A cysteine sits on a helix of Roseburia acylphosphatase, beside a run of acidic side chains and next to the edge of a β-sheet. This helix and edge strand form the target site for a nanobody. Every effect on binding described here comes from calculation on modelled structures, not from experiment.

Target sequence: MEIRQHLNVYGRVQGVGFRYRAKRMADALELTGTVRNMEDGSVELEVQGDDRLIEEYIDRLCHSSYIFVSRIERCDREPVSEQDFRILDYY

Starting nanobody: QVQLVESGGALVQPGGSLRLSCAASGFIVADVTMRWYRQAPGKEREWVAGMFRLTGIPSYEDSVKGRFTISRDDARNTVYLQMNSLKPEDTAVYYCNVLGDEMYWGQGTQVTVSS

Numbering is sequential along each chain, not by an antibody scheme. At the start, the binder's CDR1 and CDR2 face the helix, where binder R35 forms a salt bridge with target D59. CDR3 lies along target V69 to R74, and framework residues cover target F68. Each mutant carries changes to the binder and is compared with the parent, the best design so far.

Is L54→F/D101→R a predicted upgrade or downgrade for binding? L54, in CDR2, has no lasting contact, and D101, in CDR3, only grazes target I72, E73 and R74.

Result: An upgrade, and the new parent. F54 rests against target R52 and E55, while R101 forms a backbone-to-backbone hydrogen bond with target R74. Either gain could outweigh the losses elsewhere: binder R35 leaves target H63, and binder E44 loses its salt bridge to target R12.

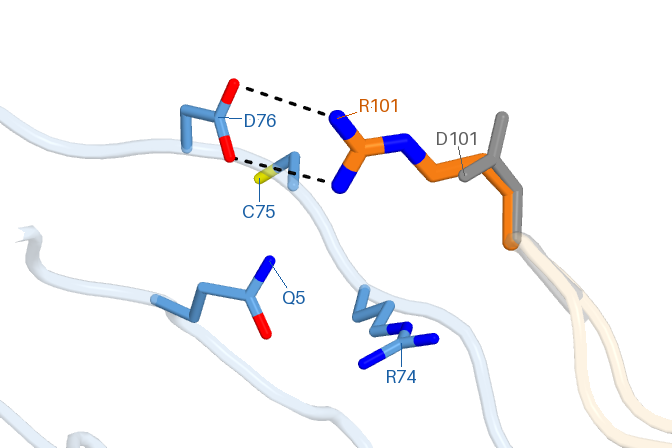
D101→R near target R74, C75 and D76, with the old side chain gray, the new one orange and target residues blue. These views use one predicted model apiece and draw its polar contacts as dashes; a bond that most other predictions lack is treated as absent in the text.

Is complex formation predicted to be favoured or disfavoured by R53→I/F54→M/L99→K? In CDR2, R53 brushes target E55 and F54 contacts target R52 and E55. L99, in CDR3, lies against target I72 and R74.

Result: Strongly disfavoured. The model finds no reliable placement for this mutant. A lysine between a hydrophobic isoleucine and a positive arginine is a plausible culprit, but the changes cannot be separated.

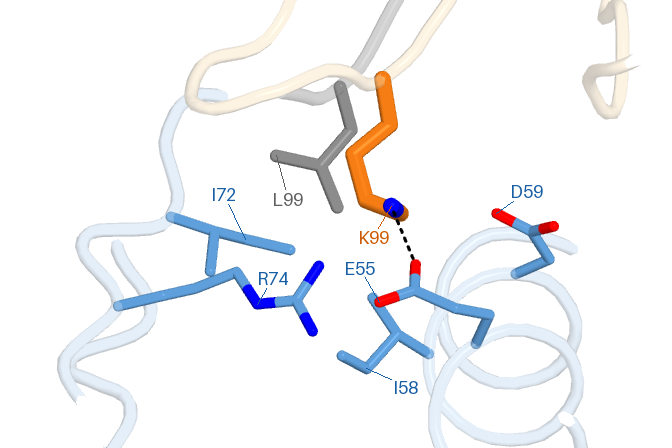
L99→K among target I58, I72 and R74.

Does L99→R/R101→E strengthen the binder's modelled hold? L99 touches target I72 and R74, and R101 pairs with the backbone of target R74.

Result: No, predicted binding gets much weaker, and the arrangement is uncertain. Position 99 again trades a greasy side chain for a positive one, while E101 might be repelled by nearby target D76.

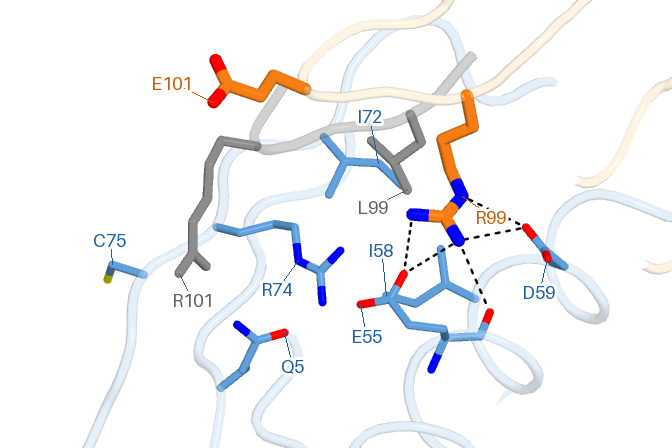
L99→R/R101→E beside target I72, R74 and C75.

Would swapping the parent for F54→D/S59→N/R101→D improve predicted binding? F54 leans on target R52 and E55, S59 in CDR2 skims target H63, and R101 bonds to the backbone of target R74.

Result: No, a setback, with no trustworthy model of the complex. Two carboxylates are added opposite an already acidic surface, so repulsion may contribute.

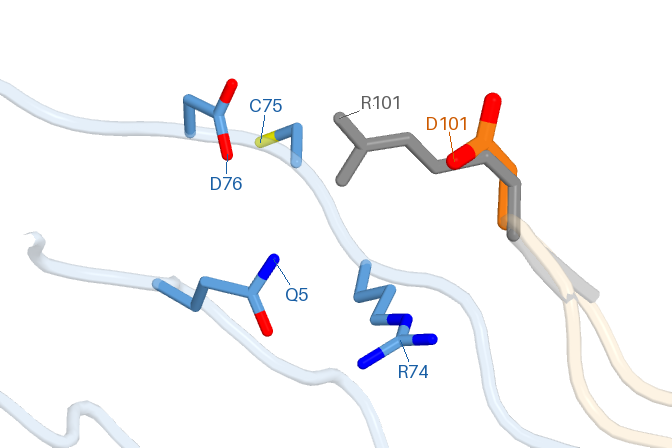
R101→D near target R74 and D76.

Does R53→K compromise predicted binding? The parent's R53 makes only glancing contact with target E55.

Result: It doesn't; it strengthens it, and this mutant becomes the parent. K53 keeps the positive charge and the same faint contact, so the contacts do not explain the gain.

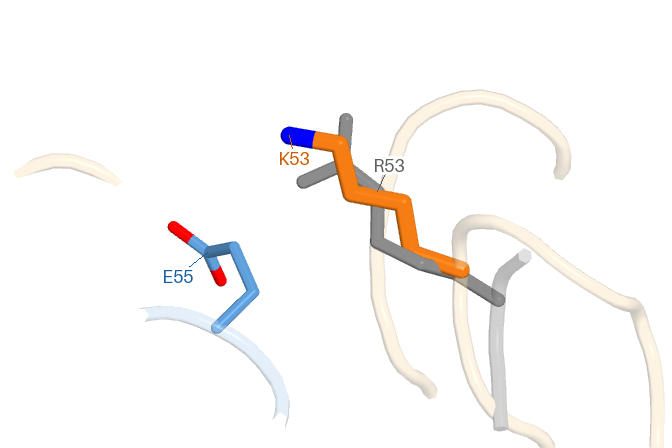
R53→K next to target E55.

In the model, is F52→K/F54→Q an upgrade or a downgrade? F52, in CDR2, covers target E55, E56 and D59, while F54 meets target R52 and E55.

Result: A downgrade. K52 forms a salt bridge with target E56 but gives up the other helix contacts, and Q54 retains only target R52. Broad nonpolar coverage may be worth more here than an exposed ion pair.

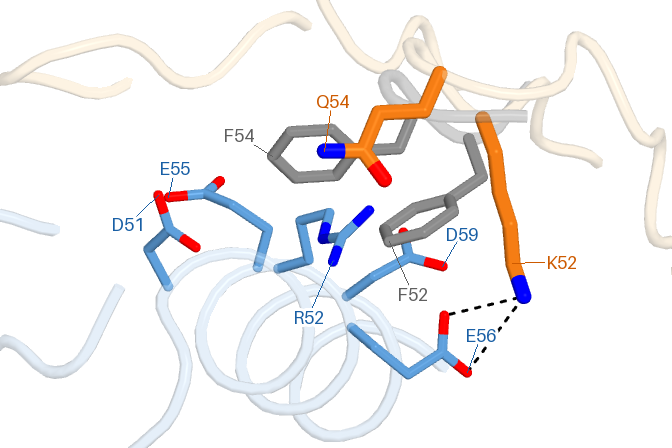
F52→K/F54→Q facing target R52, E55, E56 and D59.

Does the calculation favour or disfavour the complex with A30→S/M34→L/E102→R? A30 and M34, in CDR1, have no consistent target contact. E102, in CDR3, sits near the like charge of target E73.

Result: It is favoured, and all three changes carry forward. S30 and L34 stay out of the interface, and R102 lightly touches target I72 and E73. Relief of repulsion is the likeliest reason, though the CDR1 changes could act indirectly.

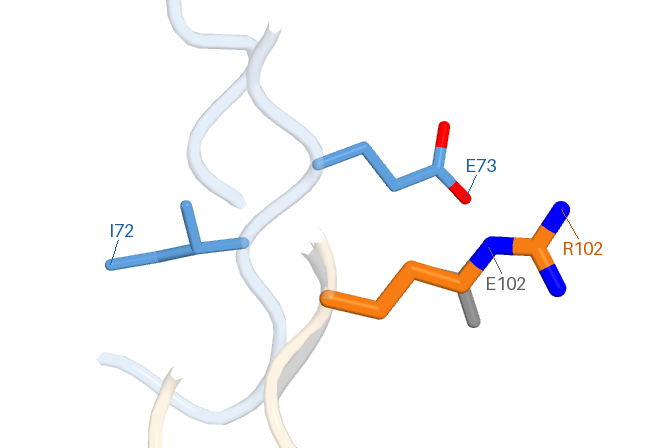
E102→R beside target I72 and E73.

Is F52→L/P58→L/R101→H expected to tighten the binder's grip? F52 spans target E55, E56 and D59, P58 in CDR2 makes no regular contact, and R101 holds the backbone of target R74.

Result: Yes, predicted binding strengthens, giving a new parent. L52 and H101 preserve their predecessors' contacts, and L58 adds none. Binder T33 gains a hydrogen bond to target E55, and binder F54 reaches target D51. The loops may settle better against the helix, but no single change can take the credit.

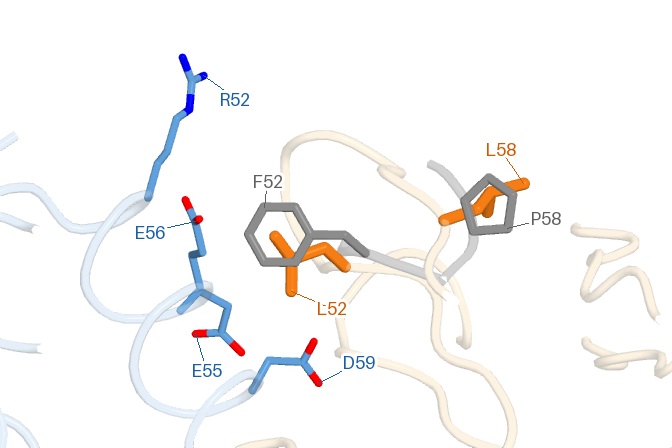
F52→L/P58→L with target E55, E56 and D59.

Would replacing the parent with L99→F improve the modelled binding? L99 is nestled against target I72 and R74.

Result: No, a large setback. F99 keeps both neighbours and adds target I58, so lost contacts are not the explanation. The rigid ring may crowd the space between helix and strand, where leucine fits.

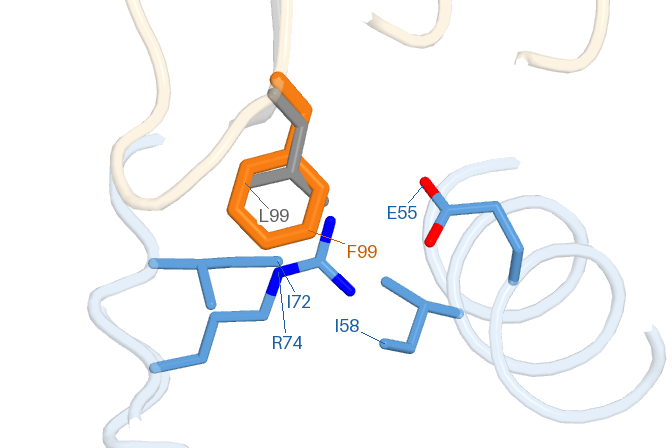
L99→F among target I58, I72 and R74.

Is predicted binding compromised by L52→F/K53→P/S59→F? L52 covers target E55, E56 and D59. K53 touches target E55 and lies near the like charge of target R74, while S59 grazes target D59 and H63.

Result: Yes, severely, and no dependable docking emerges. Earlier parents tolerated F52, so suspicion falls on proline distorting CDR2 or on the bulk of F59.

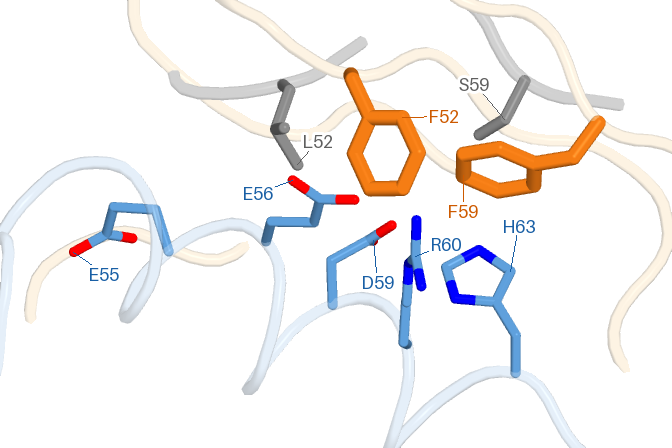
L52→F/S59→F along target E56, D59 and H63.

Does F54→L/H101→R/M103→E compute as an upgrade or a downgrade? F54 contacts target D51, R52 and E55, and H101 pairs with the backbone of target R74. M103, in CDR3, stretches along target V69 to I72 and makes a backbone hydrogen bond with that isoleucine.

Result: A steep downgrade, with the binder's position unresolved. L54 and R101 both appeared in earlier parents, which points tentatively to E103, a charge where methionine supplied nonpolar contact.

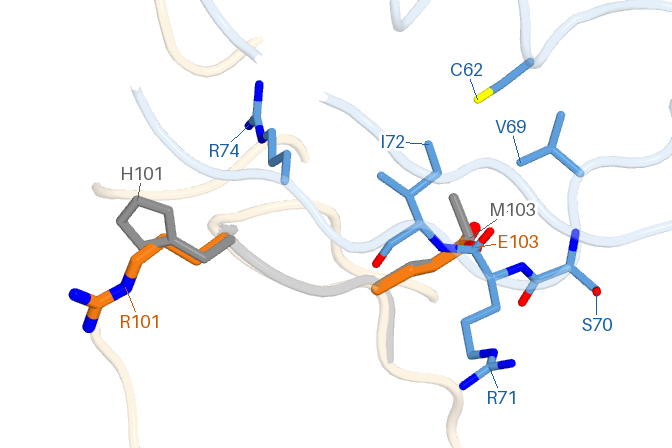
M103→E/H101→R overlaid on the parent's pose, by target V69 to I72 and R74.

Is the modelled complex favoured or disfavoured by F54→L/R102→K/M103→L? F54 touches target D51, R52 and E55, R102 brushes target I72 and E73, and M103 lines target V69 to I72.

Result: Disfavoured. L54 loses target E55 and K102 loses target E73. L103 loses target S70 and the backbone bond to target I72. A new salt bridge from binder K53 to target E55 does not compensate. Branched leucine may follow the strand less well than flexible methionine, though this mutant does not isolate it.

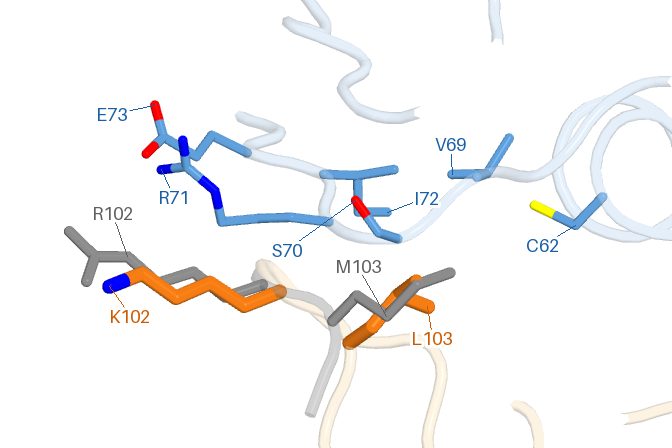
M103→L/R102→K against target V69 to E73.

Does K53→N/F54→L/H101→Y strengthen the predicted hold? K53 touches target E55 near the positive charge of target R74, F54 rests on target D51, R52 and E55, and H101 contributes a backbone bond to target R74.

Result: Yes, it does, and this is the new parent. Y101 keeps the backbone bond, lies across target R74, C75 and D76, and hydrogen-bonds to that aspartate. L54 retains the helix contacts, while neutral N53 only skims target E55. Tyrosine's added reach probably helps, as may removing a positive charge near target R74.

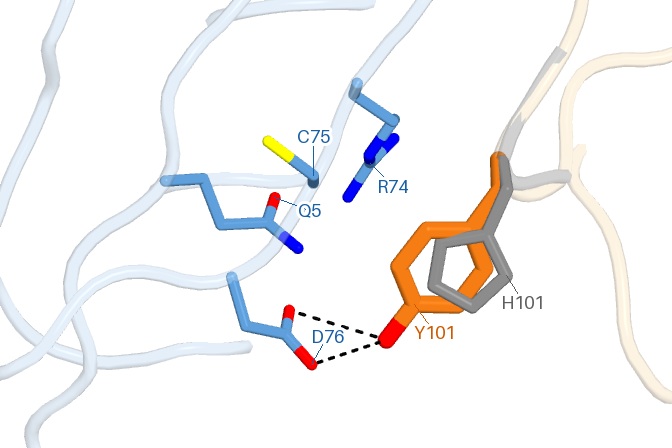
H101→Y alongside target R74, C75 and D76.

Would trading the parent for L52→I/L99→Y improve computed binding? L52 sits on target E56 and D59, and L99 on target I72.

Result: No, a major setback, with no convincing bound arrangement. Another ring at 99 fits the idea of crowding, although β-branched I52 may also contribute.

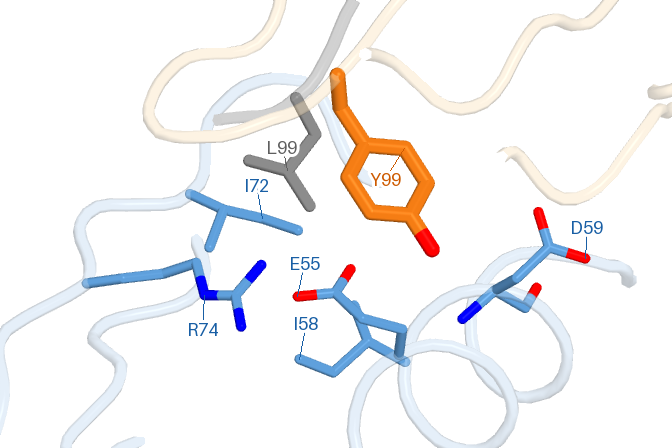
L99→Y near target I58, I72 and R74.

Does R35→M/L52→M/Y101→P compromise binding in the model? R35, in CDR1, bridges to target D59 and touches target C62. L52 contacts target E56 and D59, and Y101 engages target R74 to D76.

Result: Yes, badly, and the complex cannot be placed with confidence. Methionine cannot form the salt bridge, and proline lacks both tyrosine's aromatic ring and a backbone NH. Either loss could matter.

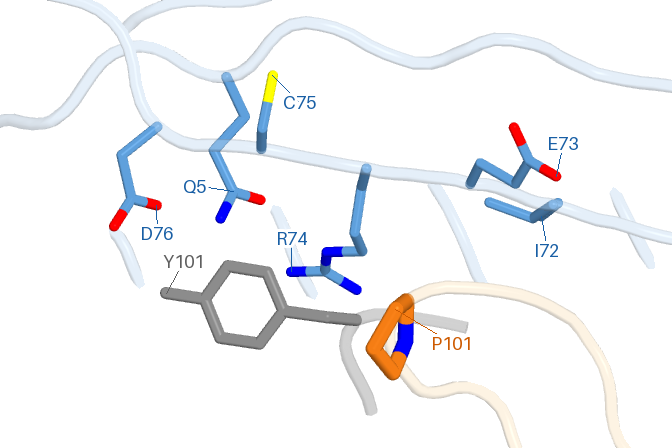
Y101→P overlaid on the parent's pose, beside target R74, C75 and D76.

Is R35→Y/M103→N an expected upgrade or downgrade for binding? R35 contacts target D59 and C62, while M103 runs along target S70 to I72, bonding to the strand's backbone.

Result: A large downgrade, again without a credible docked structure. Tyrosine removes the charge facing target D59, and short, polar asparagine probably covers less of the strand. Their shares of the loss are unknown.

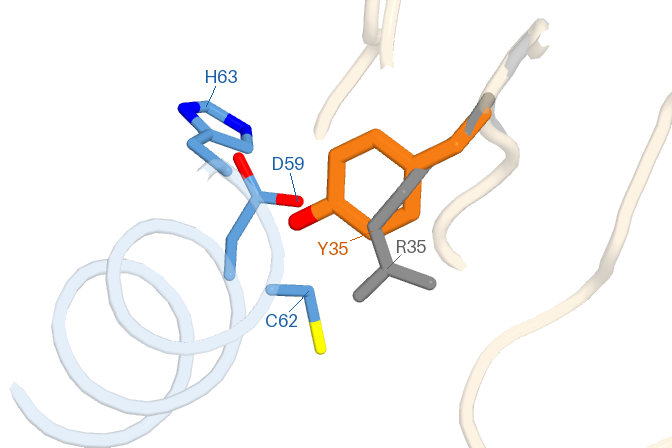
R35→Y overlaid on the parent's pose, near target D59, C62 and H63.

The best design overall is the parent produced by K53→N/F54→L/H101→Y. Its interface is modelled with confidence, and its predicted binding is far better than at the start. Its net changes are A30→S/M34→L/F52→L/R53→N/P58→L/D101→Y/E102→R, with position 54 back at leucine.

Final nanobody: QVQLVESGGALVQPGGSLRLSCAASGFIVSDVTLRWYRQAPGKEREWVAGMLNLTGILSYEDSVKGRFTISRDDARNTVYLQMNSLKPEDTAVYYCNVLGYRMYWGQGTQVTVSS

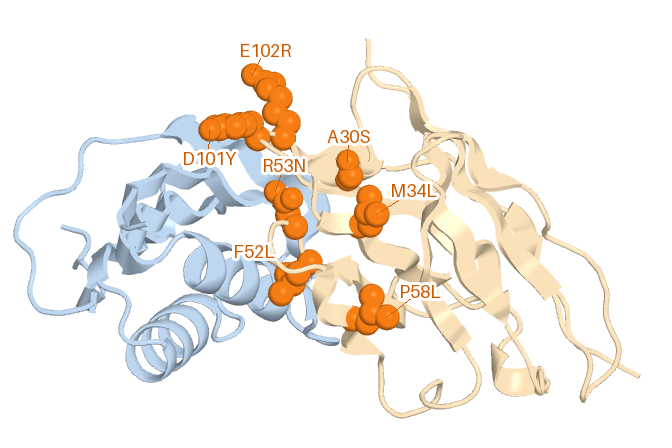
The final complex, with the target pale blue, the binder pale orange and side chains that differ from the start as orange spheres.

The predictions favour a binder that holds both helix and edge strand. On the helix, they favour binder R35 paired with target D59, and nonpolar side chains at binder 52 and 54, where leucines cover target D51, R52, E55, E56 and D59. Binder Y37, R45, W47 and W105 supply untested framework contacts around target C62, H63 and F68.

Along the strand, they favour leucine at binder 99 against target I72, tyrosine at 101 reaching target D76, arginine at 102 forming a salt bridge with target E73, and methionine at 103. Backbone hydrogen bonds from binder 101 and 103 tie CDR3 to the sheet.

The clearest thing to avoid is extra bulk at binder 99. On evidence from combined changes, the predictions also discourage positive charge there, acids at 54 and 101 to 103, replacing R35 or M103, and proline at 53 or 101.